# Ranking nanobody variants against gelation factor

The target was the calponin-homology (CH) domain of gelation factor from Dictyostelium discoideum.

Target sequence: NSPKAALLEWVRKQVAPYKVVVNNFTDSWCDGRVLSALTDSLKPGVREMSTLTGDAVQDIDRSMDIALEEYEIPKIMDANDMNSLPDELSVITYVSYFRDYAL

Starting nanobody (numbered sequentially, not by antibody convention): EVQLLESGGGEVQPGGSLRLSCAASGFTSDTYVDSWYRQAPGKQREWVSTISTNGRTNYAESVKGRFTISRDNAKNTLYLQMSSLRAEDTAVYYCARFERYRDGGYPDFRFVWGQGTLVTVKP

Computed backbone of the complex, before any changes:
């Protein structure tokens, strides 16, 4: 029952209503759909999935901006970095802020 | 036991520079995410900068262009080079490490915090 597995399971529960698949803390995050769903899940309506543009970097950056504005979650990683070859521990660090907010 | 120990704080004139150091000891993992935070009197602690496992860096907007985070893995030391200092930068600066570690044979994650070093920018 590792902390990584527990955090991933928490993310899965948060995003289940949005029908996005999350399998890891690396490539599952590259297109911005998981992050956008997670962002909206904490305060439904702040990041409506219908507004995603399909430009991953733009969509990630918008969600990071909303998370900063609404939840005071710092932008500890660049949207470009999450879109391409994201560092696993950096993603885990960032996502842990979302869980801390929800608790 | 693991420890982060900050140094390099002090008094400086506006526009001046300081270099903060954070010596890490007792860590067995070679993968970690290191950050600087600061807390001004009467304010909440705020994030300043992060350096990821692969060396990518990110900064709070308020310090971008003035502060540089770096890490010397051989010396297990994190740095914050601060320049163009302003009165608003007066704070206690903390380093923090987010790392994977094992507890009772199970992998876990934790933030480890330093004790802080005071930076004062004189009016």
């Amino acid at each position: 029952n590792s902390p990584k597995a527990a955090l991933l399971e928490w993310v899965r529960k948060q995003v289940a209503p949005y029908k996005v698949v999350v399998n890891n803390f690396t490539d599952s995050w590259c297109d911005g759909r998981v992050l956008s769903a997670l962002t909206d899940s904490l305060k439904p309506g702040v990041r409506e999935m219908s507004t995603l543009t399909g430009d991953a970097v733009q969509d990630i950056d918008r969600s990071m901006d909303i998370a900063l504005e609404e939840y005071e979650i710092p932008k500890i990683m660049d949207a470009n970095d999450m879109n391409s070859l994201p560092d696993e521990l950096s993603v885990i660090t960032y996502v842990s802020y979302f869980r801390d907010y929800a608790l | 036991e693991v420890q982060l120990l900050e140094s390099g704080g002090g008094e400086v004139q506006p526009g001046g520079s300081l270099r903060l150091s954070c010596a890490a000891s007792g860590f067995t993992s070679d993968t970690y995410v290191d950050s600087w935070y600061r807390q001004a009197p009467g304010k909440q602690r705020e994030w300043v900068s992060t350096i990821s496992t692969n060396g990518r860096t990110n900064y709070a907007e308020s310090v971008k262009g003035r502060f540089t985070i770096s890490r010397d893995n051989a010396k297990n030391t994190l740095y914050l080079q601060m320049s163009s200092l302003r009165a608003e930068d007066t704070a206690v600066y903390y380093c923090a490490r987010f790392e994977r570690y094992r507890d009772g044979g199970y992998p876990d994650f934790r933030f480890v915090w330093g004790q802080g070093t005071l930076v004062t920018v004189k009016p």

None of these binders was made or assayed; all structures and binding effects are computed predictions.

## 1. Thr53→Lys

Thr53, in the binder's CDR2 loop, only grazed target Asp87 and Leu89. When lysine was introduced, the predicted complex was far weaker, and the starting design remained the current lead. The variant had no reliable binding pose; a long, charged chain may not fit here.

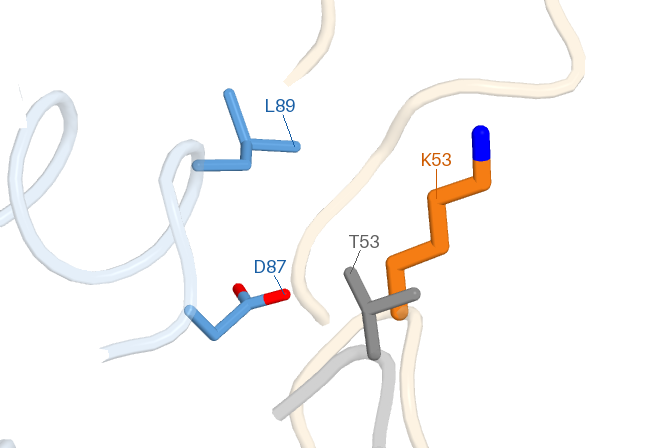
Thr53→Lys, with the old side chain in gray, the new one in orange, and target Asp87 and Leu89 in blue. Throughout, dashed lines are the polar contacts of just the one model drawn; the text follows the consensus of the predictions, so the two can differ.

## 2. Arg56→Ser

Arg56 in CDR2 lay against target Asp81 and formed a salt bridge with it. The serine variant's affinity was estimated to be close to that of the current lead, which was retained. Serine hydrogen-bonded to the same aspartate, suggesting that a neutral polar contact could stand in for the charge pair.

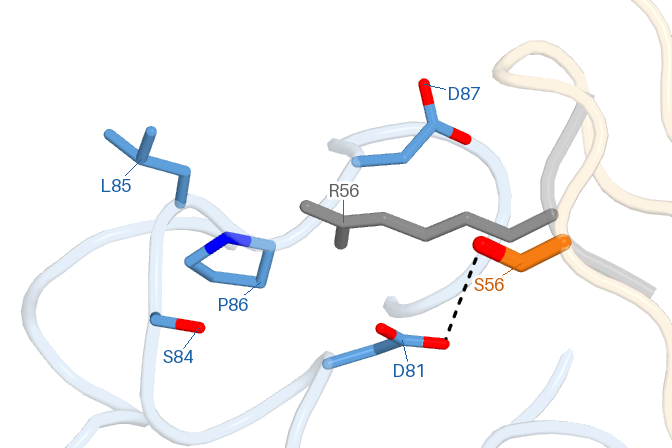
Arg56→Ser with target Asp81 and Ser84 through Asp87.

## 3. Phe109→Ser

Phe109 in CDR3 rested against target Lys4, Leu89 and Ile92. With serine in its place, predicted binding was severely impaired. No dependable pose emerged, probably because a small hydroxyl side chain could not cover the nonpolar surface that the ring had covered.

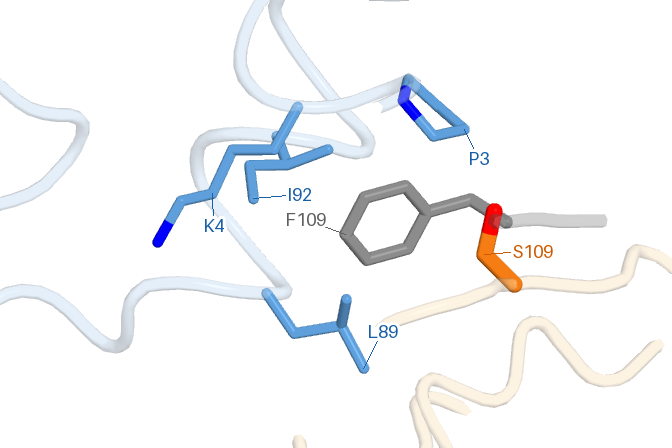
Phe109→Ser, overlaid on the earlier design's pose, with target Pro3, Lys4, Leu89 and Ile92.

## 4. Ser52→Asn

Ser52 in CDR2 made only glancing contact with target Asp87 and Ser90. When asparagine was introduced, the modelled complex was tighter, and this variant became the current lead.

Asn52 hydrogen-bonded to the backbone of target Ile76, while neighbouring binder Thr53 settled against target Leu89. The longer amide side chain apparently reached a partner that serine could not, and may have steadied the loop.

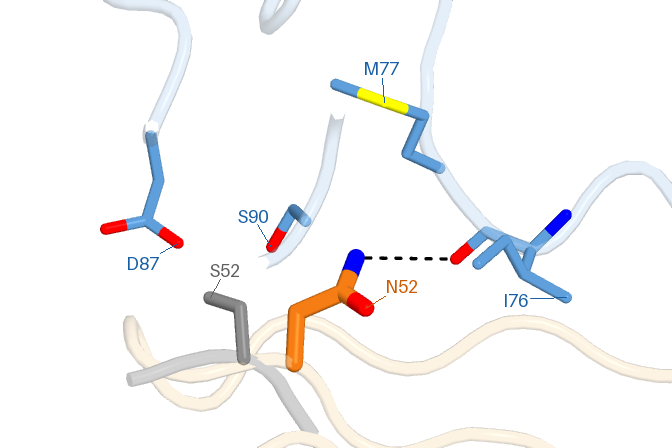
Ser52→Asn with target Ile76, Met77, Asp87 and Ser90.

## 5. Asn58→His

Asn58 in CDR2 touched target Ile76 and Met77 and hydrogen-bonded to the Ile76 backbone. The histidine variant's estimated affinity was about that of the current lead, so the mutation was not kept.

The ring extended the contact to target Asp78, but the backbone bond disappeared and binder Arg56 lost its packing against target Asp81. Gains and losses plausibly cancelled.

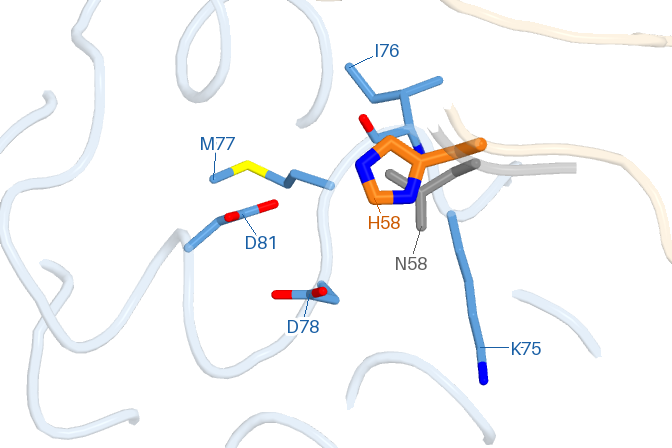
Asn58→His with target Lys75 through Asp78 and Asp81.

## 6. Arg56→Val

Binder Arg56, still paired with target Asp81, was next changed to valine. Binding was predicted to be greatly impaired, and the variant could not be placed on the target with confidence. Unlike arginine and serine, valine offers a carboxylate neither a charge nor a side-chain hydrogen bond, which may explain the difference.

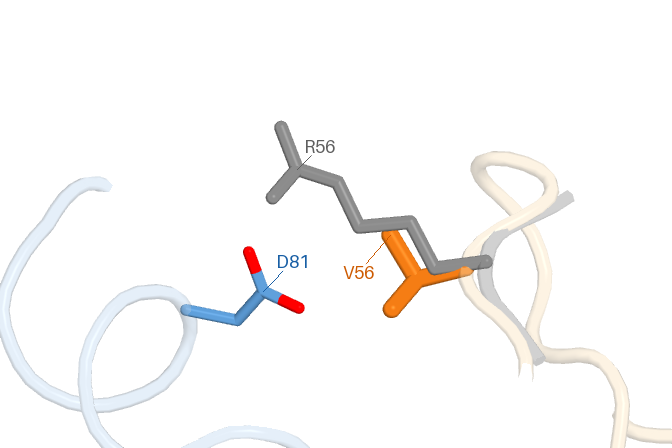
Arg56→Val with target Asp81.

## 7. Asn54→Tyr

Asn54 in CDR2 lightly brushed target Asp81. When tyrosine was introduced, the computed complex was weaker. The ring lay against target Asp87, but binder Asn52 lost its bond to the backbone of target Ile76. Making room for the ring may have shifted the loop, costing more than the new contact returned.

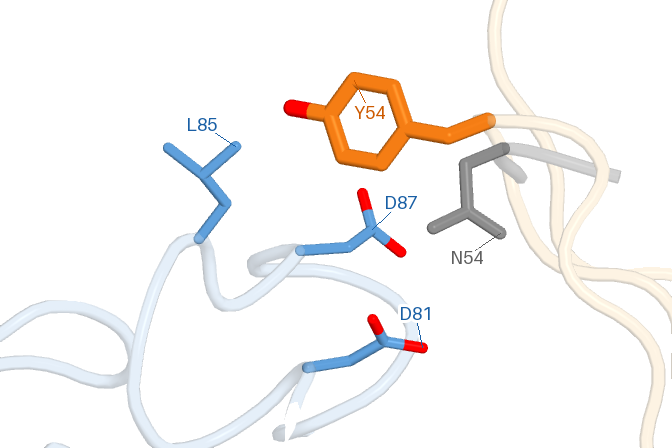
Asn54→Tyr with target Asp81, Leu85 and Asp87.

## 8. Thr50→Ile

Thr50 in CDR2 sat against target Ile76. The isoleucine variant's affinity was estimated to be far below that of the current lead, and its pose was uncertain. Although isoleucine suits a nonpolar partner chemically, its extra bulk or the loss of the hydroxyl may have spoiled the fit.

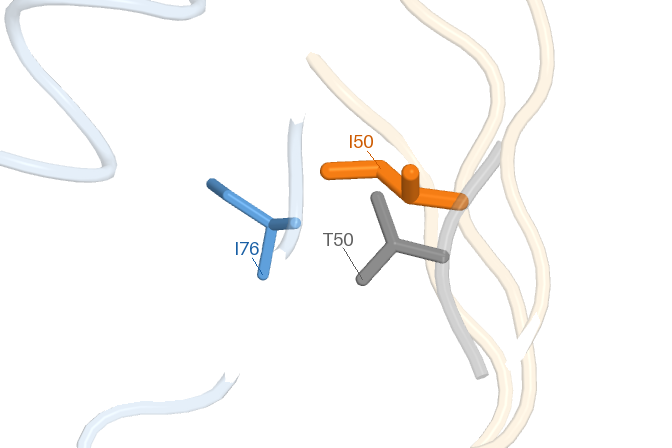
Thr50→Ile with target Ile76.

## 9. Thr53→Leu

In the current lead, binder Thr53 contacted target Asp87 and Leu89 and hydrogen-bonded to the aspartate. With leucine there, predicted binding was badly impaired, and no trustworthy pose was found. Taken with the lysine variant, this suggested a need for a small side chain, probably one with a hydroxyl.

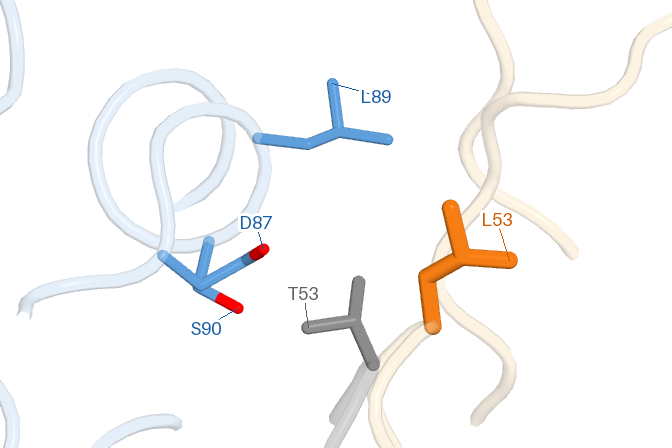
Thr53→Leu with target Asp87, Leu89 and Ser90.

## 10. Phe98→Val

Phe98 in CDR3 pressed against Leu89, Ile92 and Thr93 on a target helix. When valine was introduced, the predicted complex was much tighter. This variant, which also carried Asn52, became the current lead.

Val98 kept contact with target Leu89 and Thr93 but not Ile92. Elsewhere, binder Asp108 gained a hydrogen bond to target Ser2, binder Phe109 exchanged target Leu89 for Pro3, and binder Arg56 reached target Asp78, while binder Asn58 left target Met77. Such scattered changes suggested that removing the bulky ring let the whole nanobody seat itself better.

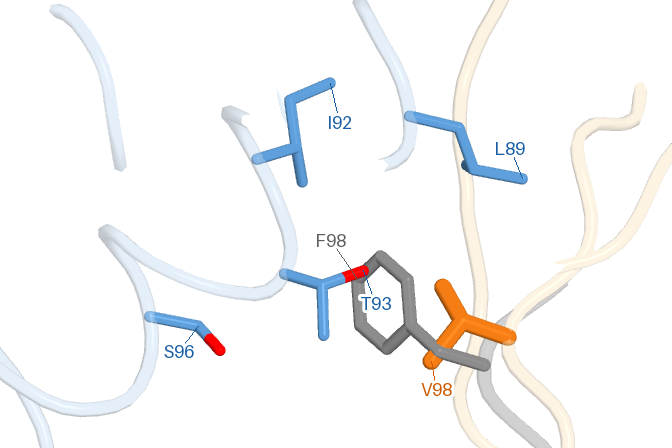
Phe98→Val with target Leu89, Ile92, Thr93 and Ser96.

## 11. Asp108→Met

Asp108 in CDR3 touched target Pro3 and Lys4 and hydrogen-bonded to target Ser2 and the Lys4 backbone. The methionine variant's estimated affinity was much lower than that of the current lead.

Methionine lay against target Ser2 and Pro3 but made neither bond. A target helix begins here, and the exposed backbone NH groups at the start of a helix generally favor a carboxylate, which probably gave aspartate its advantage.

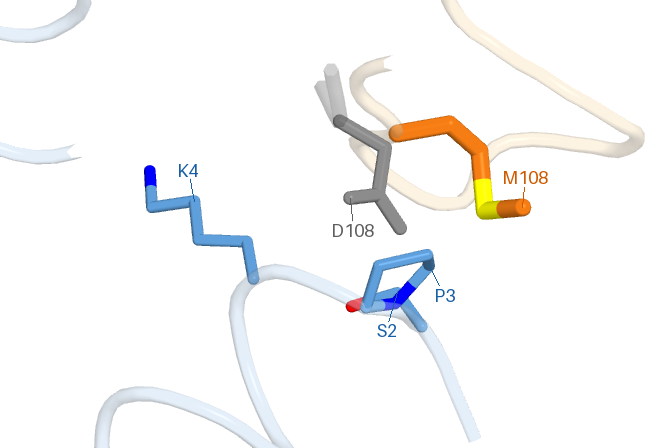
Asp108→Met with target Ser2, Pro3 and Lys4.

## 12. Asp108→Tyr

The same binder aspartate, bonded to target Ser2 and Lys4, was changed to tyrosine. Modelled binding was heavily impaired. The ring met target Ser2 and Pro3 without hydrogen bonding, presumably because its hydroxyl sat too far out to replace the short carboxylate.

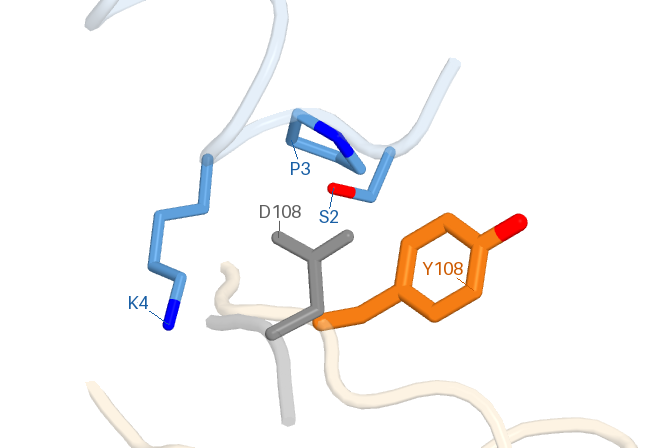
Asp108→Tyr with target Ser2, Pro3 and Lys4.

## 13. Asn52→Tyr

Binder Asn52 held a hydrogen bond to the backbone of target Ile76. When tyrosine was introduced, the predicted complex was far weaker, with no well-defined pose. A site that accommodated serine and preferred asparagine was probably too confined for an aromatic ring.

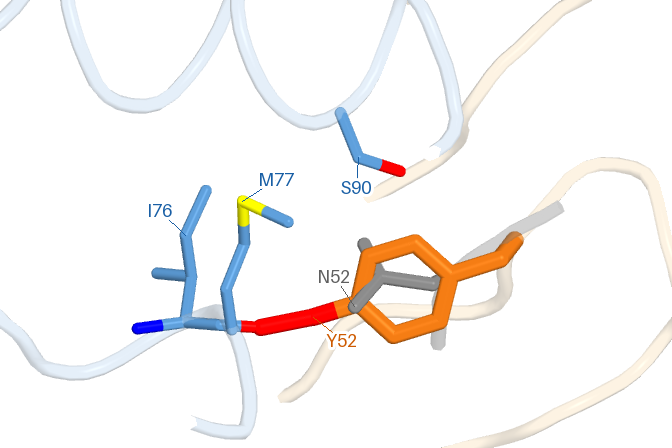
Asn52→Tyr with target Ile76, Met77 and Ser90.

## 14. Val33→Thr

Val33 in CDR1 nestled against target Leu89 and Thr93. The threonine variant's affinity was estimated to be far lower than that of the current lead.

Threonine traded those contacts for a hydrogen bond to target Asp87, and binder Thr53 also lost its packing against target Leu89. Because valine and threonine are similar in shape, the likely cause was polarity at a site better served by a methyl group.

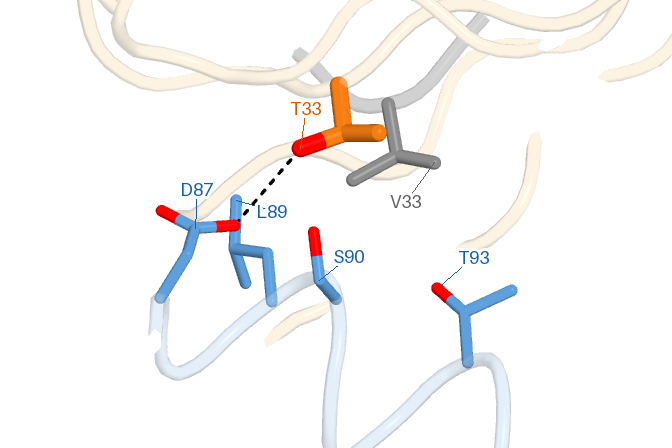
Val33→Thr with target Asp87, Leu89, Ser90 and Thr93.

## 15. Asn58→Tyr

Binder Asn58 now touched target Ile76 and bonded to its backbone. With tyrosine there, predicted binding improved, and Tyr58 joined Asn52 and Val98 in the current lead.

Tyrosine gave up the old bond but stretched along target Lys75 through Asp78, hydrogen-bonding to both the backbone and side chain of Asp78. Binder Asn54 gained a bond to target Asp81, while binder Arg56 lost its packing against both aspartates. Histidine, in an earlier lead, had reached target Asp78 without bonding or benefit, so the combination of ring and hydroxyl probably mattered.

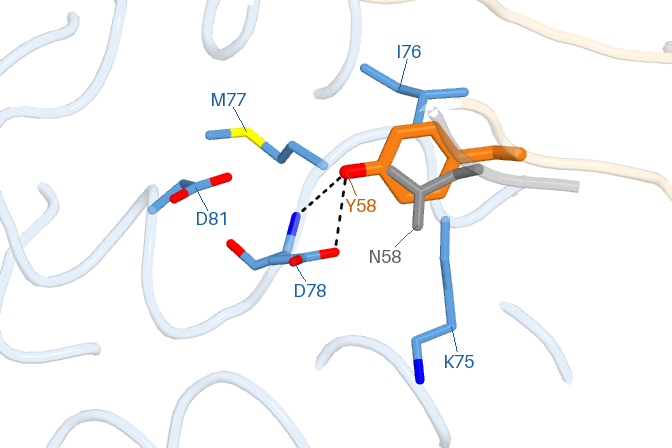
Asn58→Tyr with target Lys75 through Asp78 and Asp81.

## 16. Asp108→Ile

Binder Asp108 lay along target Ser2, Pro3 and Lys4 with its hydrogen bonds intact. When isoleucine was introduced, the computed complex was much weaker. Isoleucine touched only target Pro3, and binder Val98 parted from target Thr93, suggesting that losing the polar anchor also disturbed CDR3 farther away.

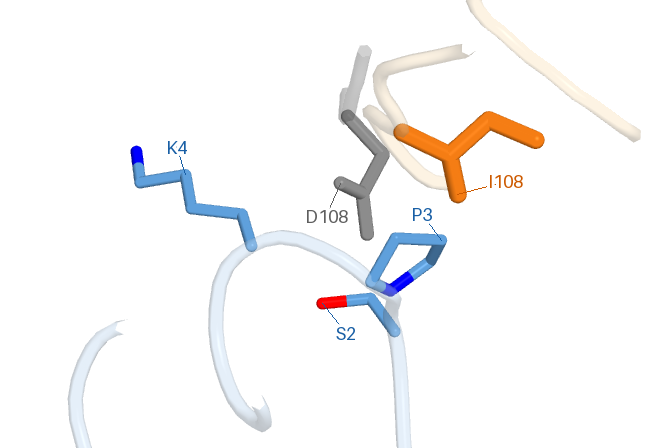
Asp108→Ile with target Ser2, Pro3 and Lys4.

## 17. Arg100→Lys

Arg100 in CDR3 leaned against target Glu88 in a salt bridge. The lysine variant's estimated affinity was similar to that of the current lead, which kept its arginine. Lysine preserved the bridge and touched target Leu89, so either positive side chain seemed adequate.

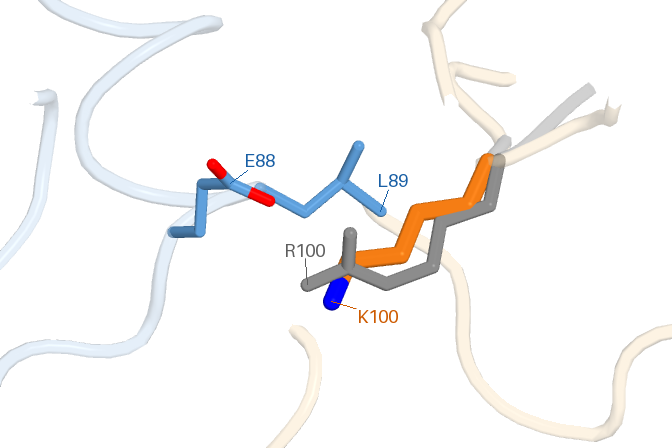
Arg100→Lys with target Glu88 and Leu89.

## 18. Asp108→Leu

Leucine replaced binder Asp108, the hydrogen-bonding partner of target Ser2 and Lys4. Predicted binding was impaired, though less severely than with the other mutations here.

Leucine scarcely reached target Ser2 and Pro3, and binder Val98 again lost target Thr93. Leucine resembles aspartate in shape, so the missing polar bonds were the likely cause. The contacts did not explain the milder penalty.

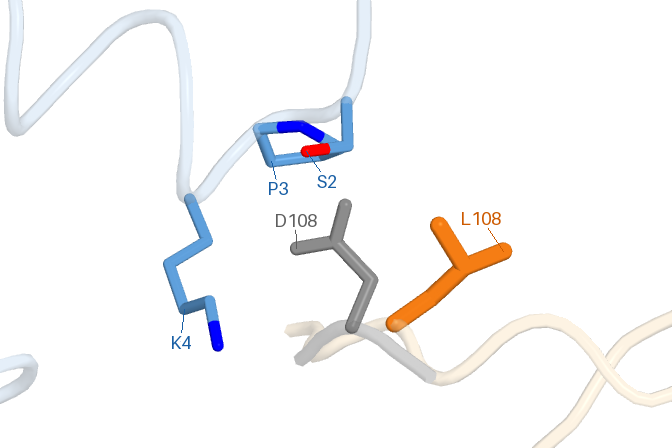
Asp108→Leu with target Ser2, Pro3 and Lys4.

## The best design and what the target wants

The best design carried Ser52→Asn, Asn58→Tyr and Phe98→Val. Its interface was modelled with confidence, and it was predicted to bind far better than the start.

Final sequence: EVQLLESGGGEVQPGGSLRLSCAASGFTSDTYVDSWYRQAPGKQREWVSTINTNGRTYYAESVKGRFTISRDNAKNTLYLQMSSLRAEDTAVYYCARVERYRDGGYPDFRFVWGQGTLVTVKP

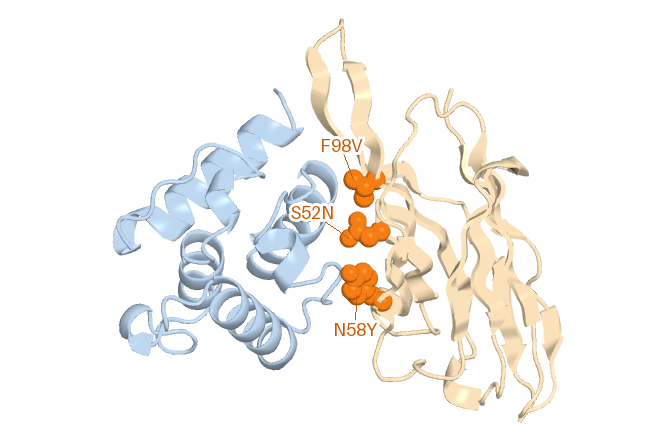
The whole final complex, with the target in pale blue, the binder in pale orange and the mutated side chains as orange spheres.

Against the target helix bearing Leu89, Ile92 and Thr93, the predictions favor nonpolar binder residues of matched size: compact valines at 33 and 98 and a phenylalanine at 109. Nearby, they favor aspartate at binder position 108 to hydrogen-bond with target Ser2 and the Lys4 backbone, and accept arginine or lysine at 100 opposite target Glu88.

Along the target's loops, they favor CDR2 side chains that can hydrogen-bond: Asn52 for the backbone of target Ile76, Thr53 for target Asp87, Tyr58 for target Asp78, and a donor at 56 for target Asp81.

The predictions disfavor larger side chains at binder positions 50, 53 and 54, aromatic rings at 52 and 98, small polar residues at 33 and 109, valine at 56, and hydrophobic or aromatic replacements for Asp108.